The target is the bacterial UPF0102 protein UY78_C0012G0010.

Target sequence: MPSPKRQIGDLGEGVACKYLETKGFRILERNYLRKWGEIDIVAEKAKTLYFVEVKTVSREPREMAASPISRGEPGSGHRPEENVHYRKVQRLRRAIQTYILDRKIKDSQEWQFDIVCVYLDEANKKAKVEVLENIIL

Starting minibinder sequence: QPPSTPEGMDRLDEMLIRRIARLNDELRRLLREAARAGGRERAELLRRAAEVKRQLLEAILQMPN

Predicted structure:
């Protein structure tokens, strides 16, 4: 059985896909996975390709009570977040480039990266969606 | 809309998402202005854009999975 957190993420991705379809997008792929990165949703509308990352926010309390303040440990002025930040962005860029090559997308193809934020109210079985469009990577 | 969600976790996530949107809008604005500028002004706008982009990418990293 998937963990509660994974179940929430799966539900959020489903909400995101349905939301995009109601807005006229066509879903081309979900969960495009490679060793070096992943893309949650690839969609198309008009002549533009959309690479989408889904972020799901749940009303239910989560086990993030302690802010991982200096979880990077005392005495470290370096923040592991900087290295993770760089790697996450590079993995996403690489996944997009790989998709373009794998699917033989023309160099002239317009595309953008969006973040779809899904707010779940599981108690009431409701969802709210917000889109952060055209995030510059 | 249940307005009685007092916990900080959802609110913190919403604040982060709003910050990301703000930074991305600012970055796009700076780049548009730089495209119309030249010389010293363009260089200043691009330096500001680079700093905003750094902050934007950091904020995206802080989003929960």
């Amino acid at each position: 059985m998937p963990s509660p957190k994974r179940q929430i993420g799966d539900l959020g991705e489903g909400v995101a896909c349905k939301y995009l379809e109601t807005k006229g997008f066509r879903i081309l792929e979900r969960n495009y996975l490679r060793k070096w990165g992943e893309i949650d949703i690839v969609a198309e509308k008009a002549k533009t390709l959309y690479f989408v990352e889904v972020k799901t926010v749940s009303r239910e309390p989560r086990e993030m009570a302690a802010s991982p303040i200096s979880r990077g440990e005392p005495g470290s002025g370096h923040r592991p977040e900087e290295n993770v930040h760089y790697r996450k962005v590079q993995r996403l860029r690489r996944a997009i480039q790989t998709y373009i090559l794998d699917r033989k997308i023309k160099d002239s193809q317009e595309w953008q990266f969006d973040i779809v934020c899904v707010y779940l109210d599981e108690a009431n079985k409701k969802a709210k969606v917000e889109v952060l469009e055209n995030i510059i990577l | 809309q249940p307005p009685s969600t007092p916990e900080g976790m959802d609110r913190l996530d919403e604040m982060l998402i709003r910050r990301i949107a703000r930074l991305n809008d600012e970055l796009r604005r700076l780049l548009r202005e730089a495209a119309r500028a030249g010389g010293r002004e363009r260089a200043e706008l691009l330096r500001r854009a680079a700093e905003v982009k750094r902050q934007l990418l950091e904020a995206i990293l802080q989003m929960p999975n």

All structures and binding effects described here are computational predictions, with no experimental measurement behind them.

## Mutant 1: positions 9 and 14

With lysine in place of Met9 and isoleucine in place of Glu14, both in the binder's first helix, this mutant performs about as well in silico as the starting design, which remains the parent sequence. Lys9 loses methionine's contact with target Met64, while Ile14 rests against target Tyr119 as glutamate does. Neither original side chain appears essential.

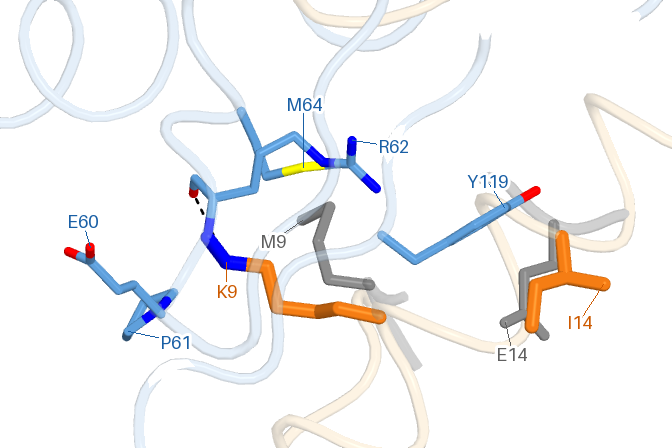
Isoleucine in place of Glu14 and lysine in place of Met9 (old side chains gray, new orange), with target Met64 and Tyr119 in blue. Only one of the repeated predictions is pictured each time, with dashes for its possible hydrogen bonds; only those that persist from model to model count as bonds in the text.

## Mutant 2: positions 58 and 63

Asparagine in place of Glu58 in the second helix, with arginine in place of Met63 in the tail, underperforms in silico. In the parent, Glu58 meets target His85 and Met63 meets target Lys55 and Ile115. The mutant cannot be placed reliably, so repulsion between Arg63 and target Lys55 is only a possible cause.

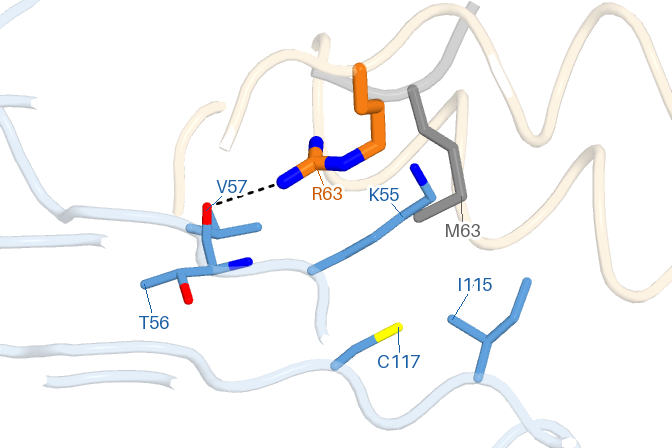
Arginine in place of Met63, with target Lys55 and Ile115.

## Mutant 3: positions 20 and 24

A first helix carrying arginine in place of Ile20 and threonine in place of Asn24 underperforms in silico. Ile20 normally covers target Leu132, while Asn24 hydrogen-bonds to the target backbone at Glu133, Asn134 and Ile136. No dependable complex emerges; a charge on a hydrophobic patch or the missing amide could be responsible.

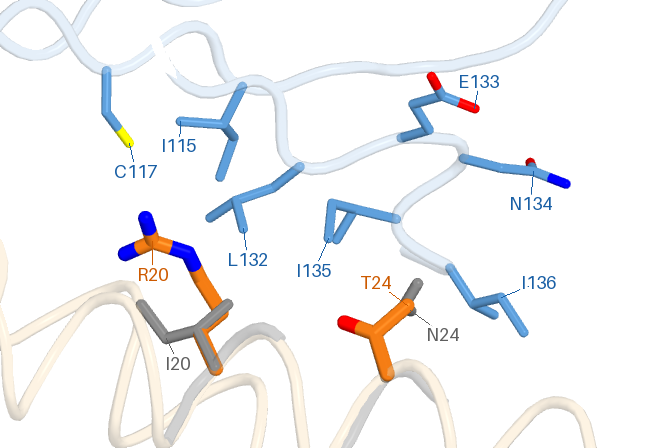
Threonine in place of Asn24 and arginine in place of Ile20, overlaid on the parent pose, with target Leu132 through Ile136.

## Mutant 4: positions 10 and 17

Methionine in place of Asp10 and valine in place of Ile17, both in the first helix, together outperform the parent in silico and are carried forward. Val17 keeps isoleucine's contacts with target Cys117 and Leu132 but not Tyr119, and binder Glu14 gains a salt bridge to target Lys128. Asp10 only grazes the target and Met10 finds no consistent partner, so the contacts leave the gain largely unexplained.

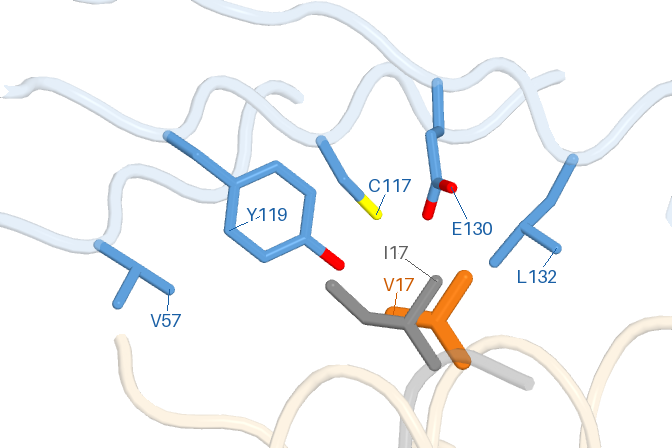
Valine in place of Ile17, with target Cys117, Tyr119 and Leu132.

## Mutant 5: positions 13 and 24

With threonine in place of Asp13 and tyrosine in place of Asn24 in the first helix, the binder underperforms its new parent badly in silico. The parent's Asp13 touches target Val57, and its Asn24 bonds to the backbone of target Asn134 and Ile136. The mutant's placement is uncertain, but a bulky ring probably cannot reproduce those bonds.

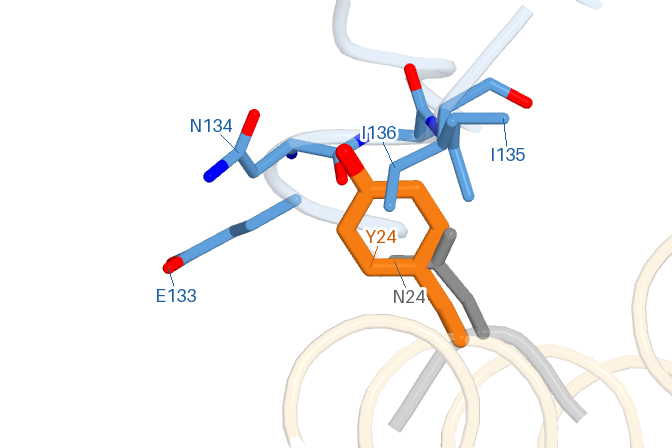
Tyrosine in place of Asn24, overlaid on the parent pose, with target Glu133 through Ile136.

## Mutant 6: positions 24 and 65

Pairing tyrosine in place of Asn24 with tyrosine in place of Asn65, the binder's last residue, underperforms by a wide margin in silico. No reliable arrangement is predicted. Because Asn65 only brushes target Lys5, Lys55 and Thr56, suspicion falls on the change shared with the previous mutant.

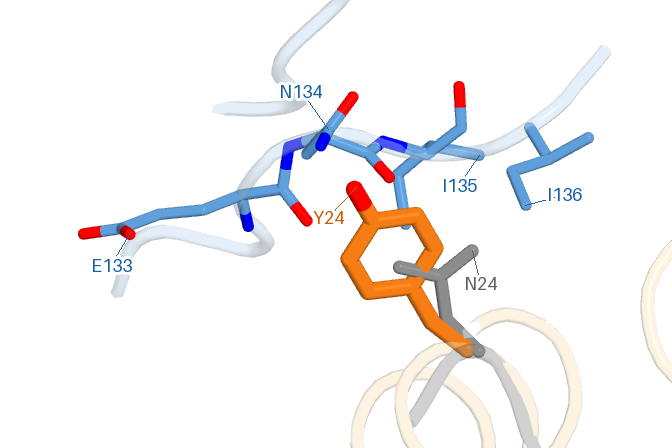
Tyrosine in place of Asn24, superimposed on the parent pose, with target Asn134, Ile135 and Ile136.

## Mutant 7: positions 24 and 64

Valine in place of Asn24, together with aspartate in place of Pro64 in the tail, greatly underperforms in silico. Pro64 has only glancing contact with target Lys55 and Val57, and the mutant's contacts cannot be assigned. Valine is compact but its side chain cannot hydrogen-bond, suggesting that small size is not enough at position 24.

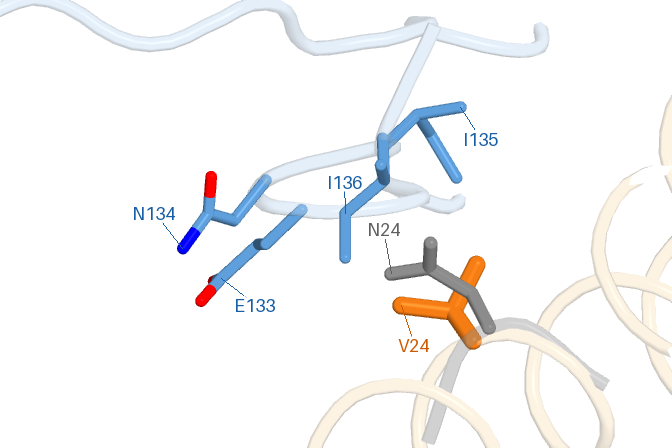
Valine in place of Asn24, overlaid on the parent pose, with target Glu133 through Ile136.

## Mutant 8: positions 24 and 27

Given aspartate in place of Asn24 and alanine in place of Leu27, a helical turn away, the binder underperforms severely in silico. Its position on the target is unresolved. Alanine probably forfeits leucine's packing against target Ile136, while aspartate, though shaped like asparagine, cannot donate hydrogen bonds to backbone carbonyls.

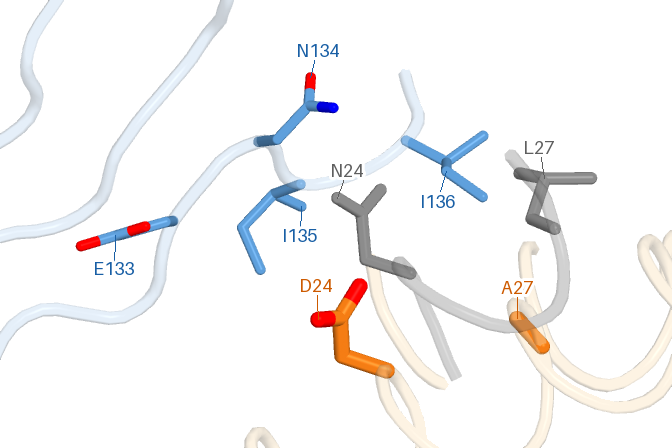
Aspartate in place of Asn24 and alanine in place of Leu27, with target Glu133 through Ile136.

## Mutant 9: positions 12 and 57

Tyrosine in place of Leu12 in the first helix and alanine in place of Leu57 in the second leave in silico performance about level, and neither is retained. Position 12 goes from no regular contact to skimming target Arg71. Ala57 gives up most of leucine's packing against target Tyr86 and Val89, perhaps offset by new contacts from binder Pro6 and Met10.

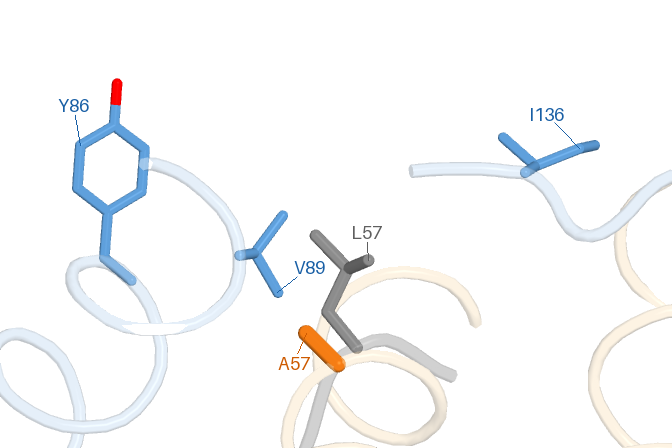
Alanine in place of Leu57, with target Tyr86 and Val89.

## Mutant 10: positions 60 and 61

A second helix bearing tyrosine in place of Ile60 and glutamine in place of Leu61 greatly outperforms the parent in silico, and this mutant becomes the parent sequence. Whereas Ile60 contacts only target Ile115, Tyr60 also reaches target Lys88, Val89, Leu92, Phe113 and Leu137 and hydrogen-bonds to Glu53. A hydroxyl-tipped ring plausibly suits this largely hydrophobic pocket with its acidic residue.

Gln61 exchanges target His85 for Tyr86 and bonds to the backbone of target Arg87 and Lys88. The binder also shifts, and neither change can be credited alone.

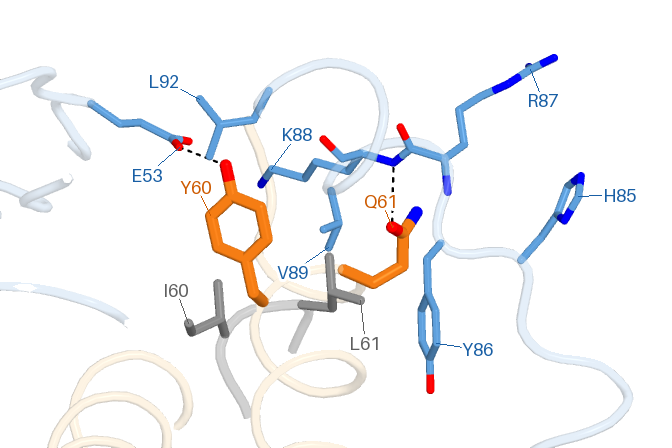
Tyrosine in place of Ile60 and glutamine in place of Leu61, with target Glu53, Tyr86, Lys88 and Val89.

## Mutant 11: positions 28 and 60

Phenylalanine in place of Arg28 in the first helix, with phenylalanine in place of Tyr60, underperforms heavily in silico. Phe28 keeps arginine's contact with target Ile136 and adds Asn134. Phe60 stays in the pocket but loses target Glu53 and Leu137. A ring that leaves Glu53 without its hydrogen bond may be costly, although position 28 could also contribute.

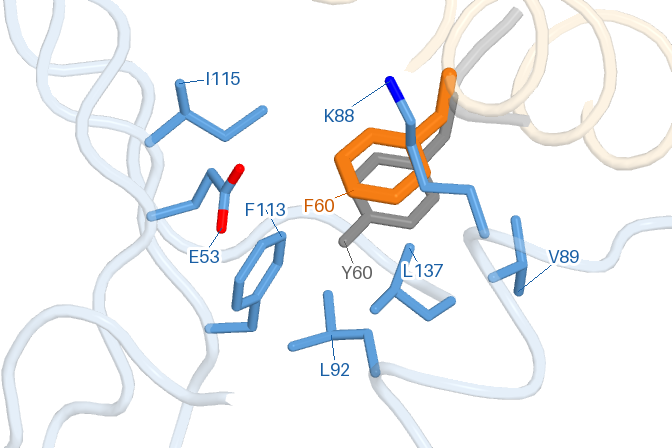
Phenylalanine in place of Tyr60, with target Glu53, Phe113 and Ile115.

## Mutant 12: positions 13 and 61

With phenylalanine in place of Asp13 and leucine in place of Gln61, the mutant outperforms in silico and becomes the parent sequence. Asp13 touches only target Val57, whereas Phe13 also covers target Lys55, Cys117 and Tyr119, a strand surface that seems suited to a nonpolar ring. Leu61 returns to target His85 and Lys88 without glutamine's hydrogen bonds. The binder shifts, bringing its Pro6 against target Pro61 and its Met10 against target Val57 and Ser58.

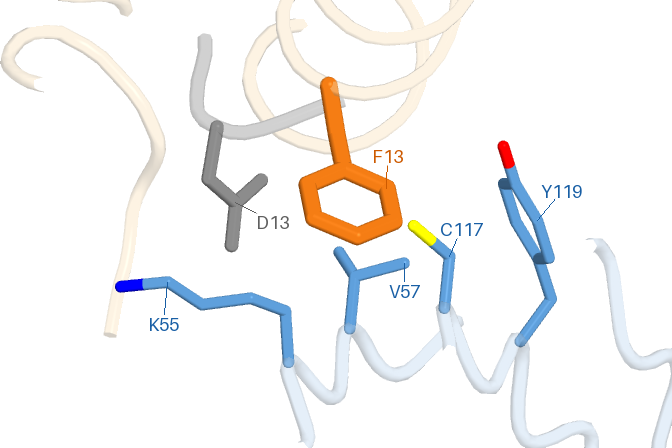
Phenylalanine in place of Asp13, with target Lys55, Val57, Cys117 and Tyr119.

## Mutant 13: positions 6 and 10

Early in the first helix, glutamate in place of Pro6 and aspartate in place of Met10 underperform in silico. The parent residues together cover target Val57 through Pro61, plus Tyr119. Glu6 makes no lasting contact and Asp10 scarcely reaches this stretch, suggesting that it favors nonpolar packing over carboxylates.

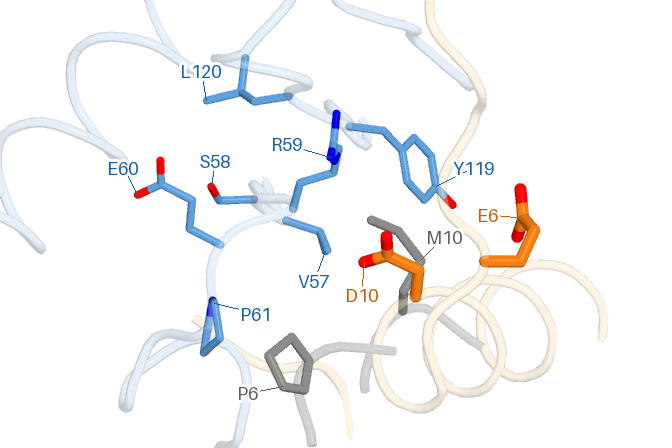
Aspartate in place of Met10 and glutamate in place of Pro6, with target Val57 through Pro61.

## Mutant 14: positions 60 and 63

Combining methionine in place of Tyr60 with glutamate in place of Met63 underperforms in silico. Met60 contacts target Phe113, Ile115 and Ile135, and its backbone bonds to target Lys55, but the link to target Glu53 disappears. Glu63 abandons methionine's packing against target Lys55 despite their opposite charges. Either loss could account for the decline.

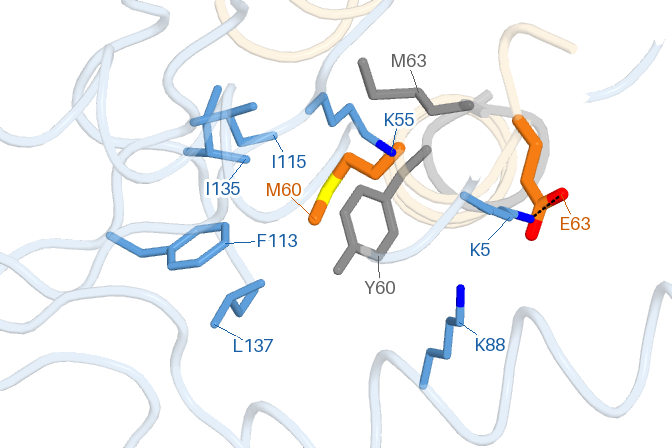
Methionine in place of Tyr60 and glutamate in place of Met63, with target Lys55, Phe113 and Ile115.

## Mutant 15: positions 53 and 65

Arginine in place of Lys53 in the second helix and threonine in place of Asn65 make little difference in silico, so the parent stands. Arg53 swaps packing against target Leu137 for a hydrogen bond to its backbone, but still holds a positive charge near target Arg93. Thr65 gains a hydrogen bond to target Lys5, without evident benefit.

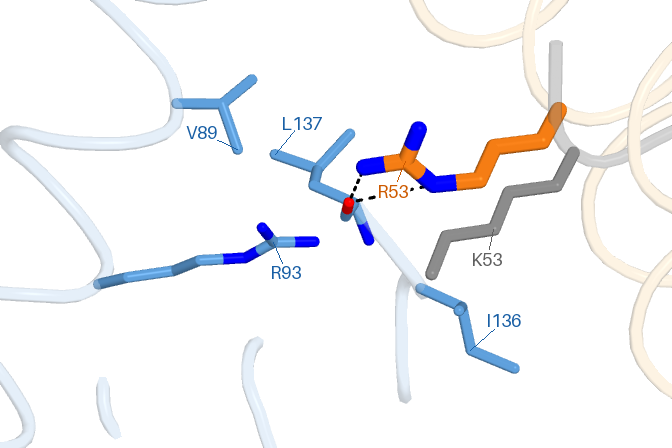
Arginine in place of Lys53, with target Arg93 and Leu137.

## Mutant 16: positions 10 and 11

The mutant with tyrosine in place of Met10 and glutamate in place of neighboring Arg11 roughly matches the parent in silico and is not kept. Tyr10 preserves methionine's contacts with target Val57, Arg59 and Tyr119, suggesting that either large side chain serves. Position 11 has no stable partner with either charge.

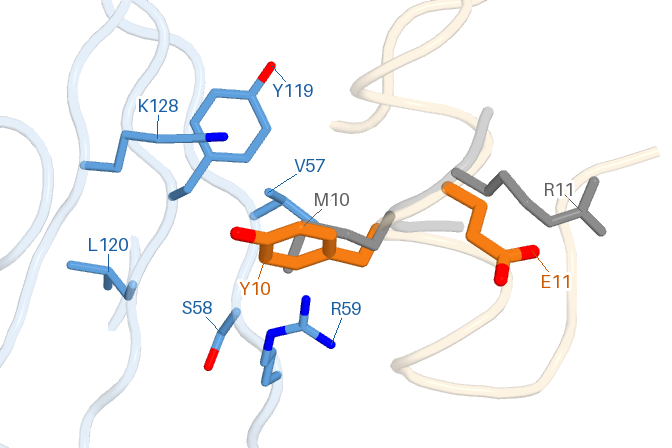
Tyrosine in place of Met10 and glutamate in place of Arg11, with target Val57, Arg59 and Tyr119.

## Mutant 17: positions 57 and 60

With alanine in place of Leu57 and isoleucine in place of Tyr60, performance in silico is about unchanged, and the parent is retained. Ala57 hardly reaches target Val89, and Ile60 keeps only target Ile115 from tyrosine's pocket. The contacts do not explain this tolerance, which argues against tyrosine being indispensable here.

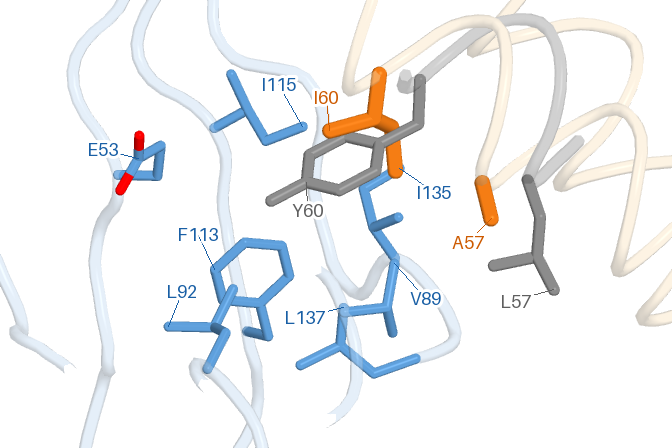
Isoleucine in place of Tyr60 and alanine in place of Leu57, with target Glu53, Val89 and Ile115.

## What the target wants from a binder

The best design overall is mutant 12, which far outperforms the start in silico and differs from it by Met10, Phe13, Val17 and Tyr60.

Final sequence: QPPSTPEGMMRLFEMLVRRIARLNDELRRLLREAARAGGRERAELLRRAAEVKRQLLEAYLQMPN

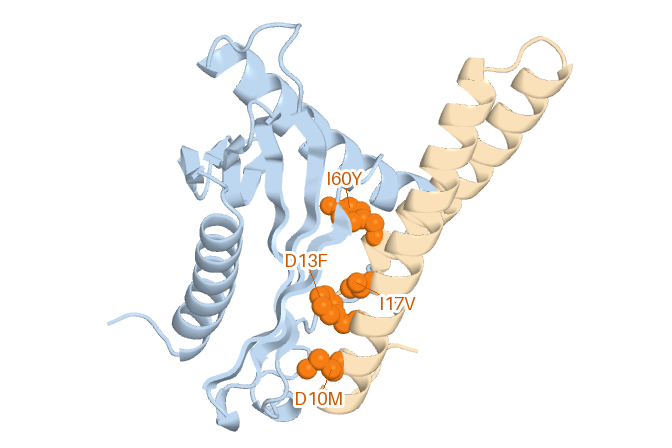
The final complex, with the target pale blue, the binder pale orange and side chains differing from the start as orange spheres.

The predictions most consistently favor asparagine at binder position 24, where its amide meets the backbone of target Glu133, Asn134 and Ile136. Every mutant replacing it underperforms, although each carries a second change. They also favor a nonpolar first-helix face: Pro6 and methionine or tyrosine at position 10 along target Val57 to Pro61, Phe13 over the target's strands, Val17 and Ile20 on target Leu132, and Leu27 on target Ile136.

In the second helix and tail, the favored design has Tyr60 bonded to target Glu53, Leu61 against target His85 and Lys88, and Met63 against target Lys55. Isoleucine at position 60 is tolerated alongside Ala57, whereas mutants carrying phenylalanine or methionine there underperform. Binder positions 9, 11, 12, 14, 53, 57 and 65 appear more permissive. With the caveat that all changes come in pairs, the predictions argue against introducing charge at packing positions 6, 10, 20 and 63.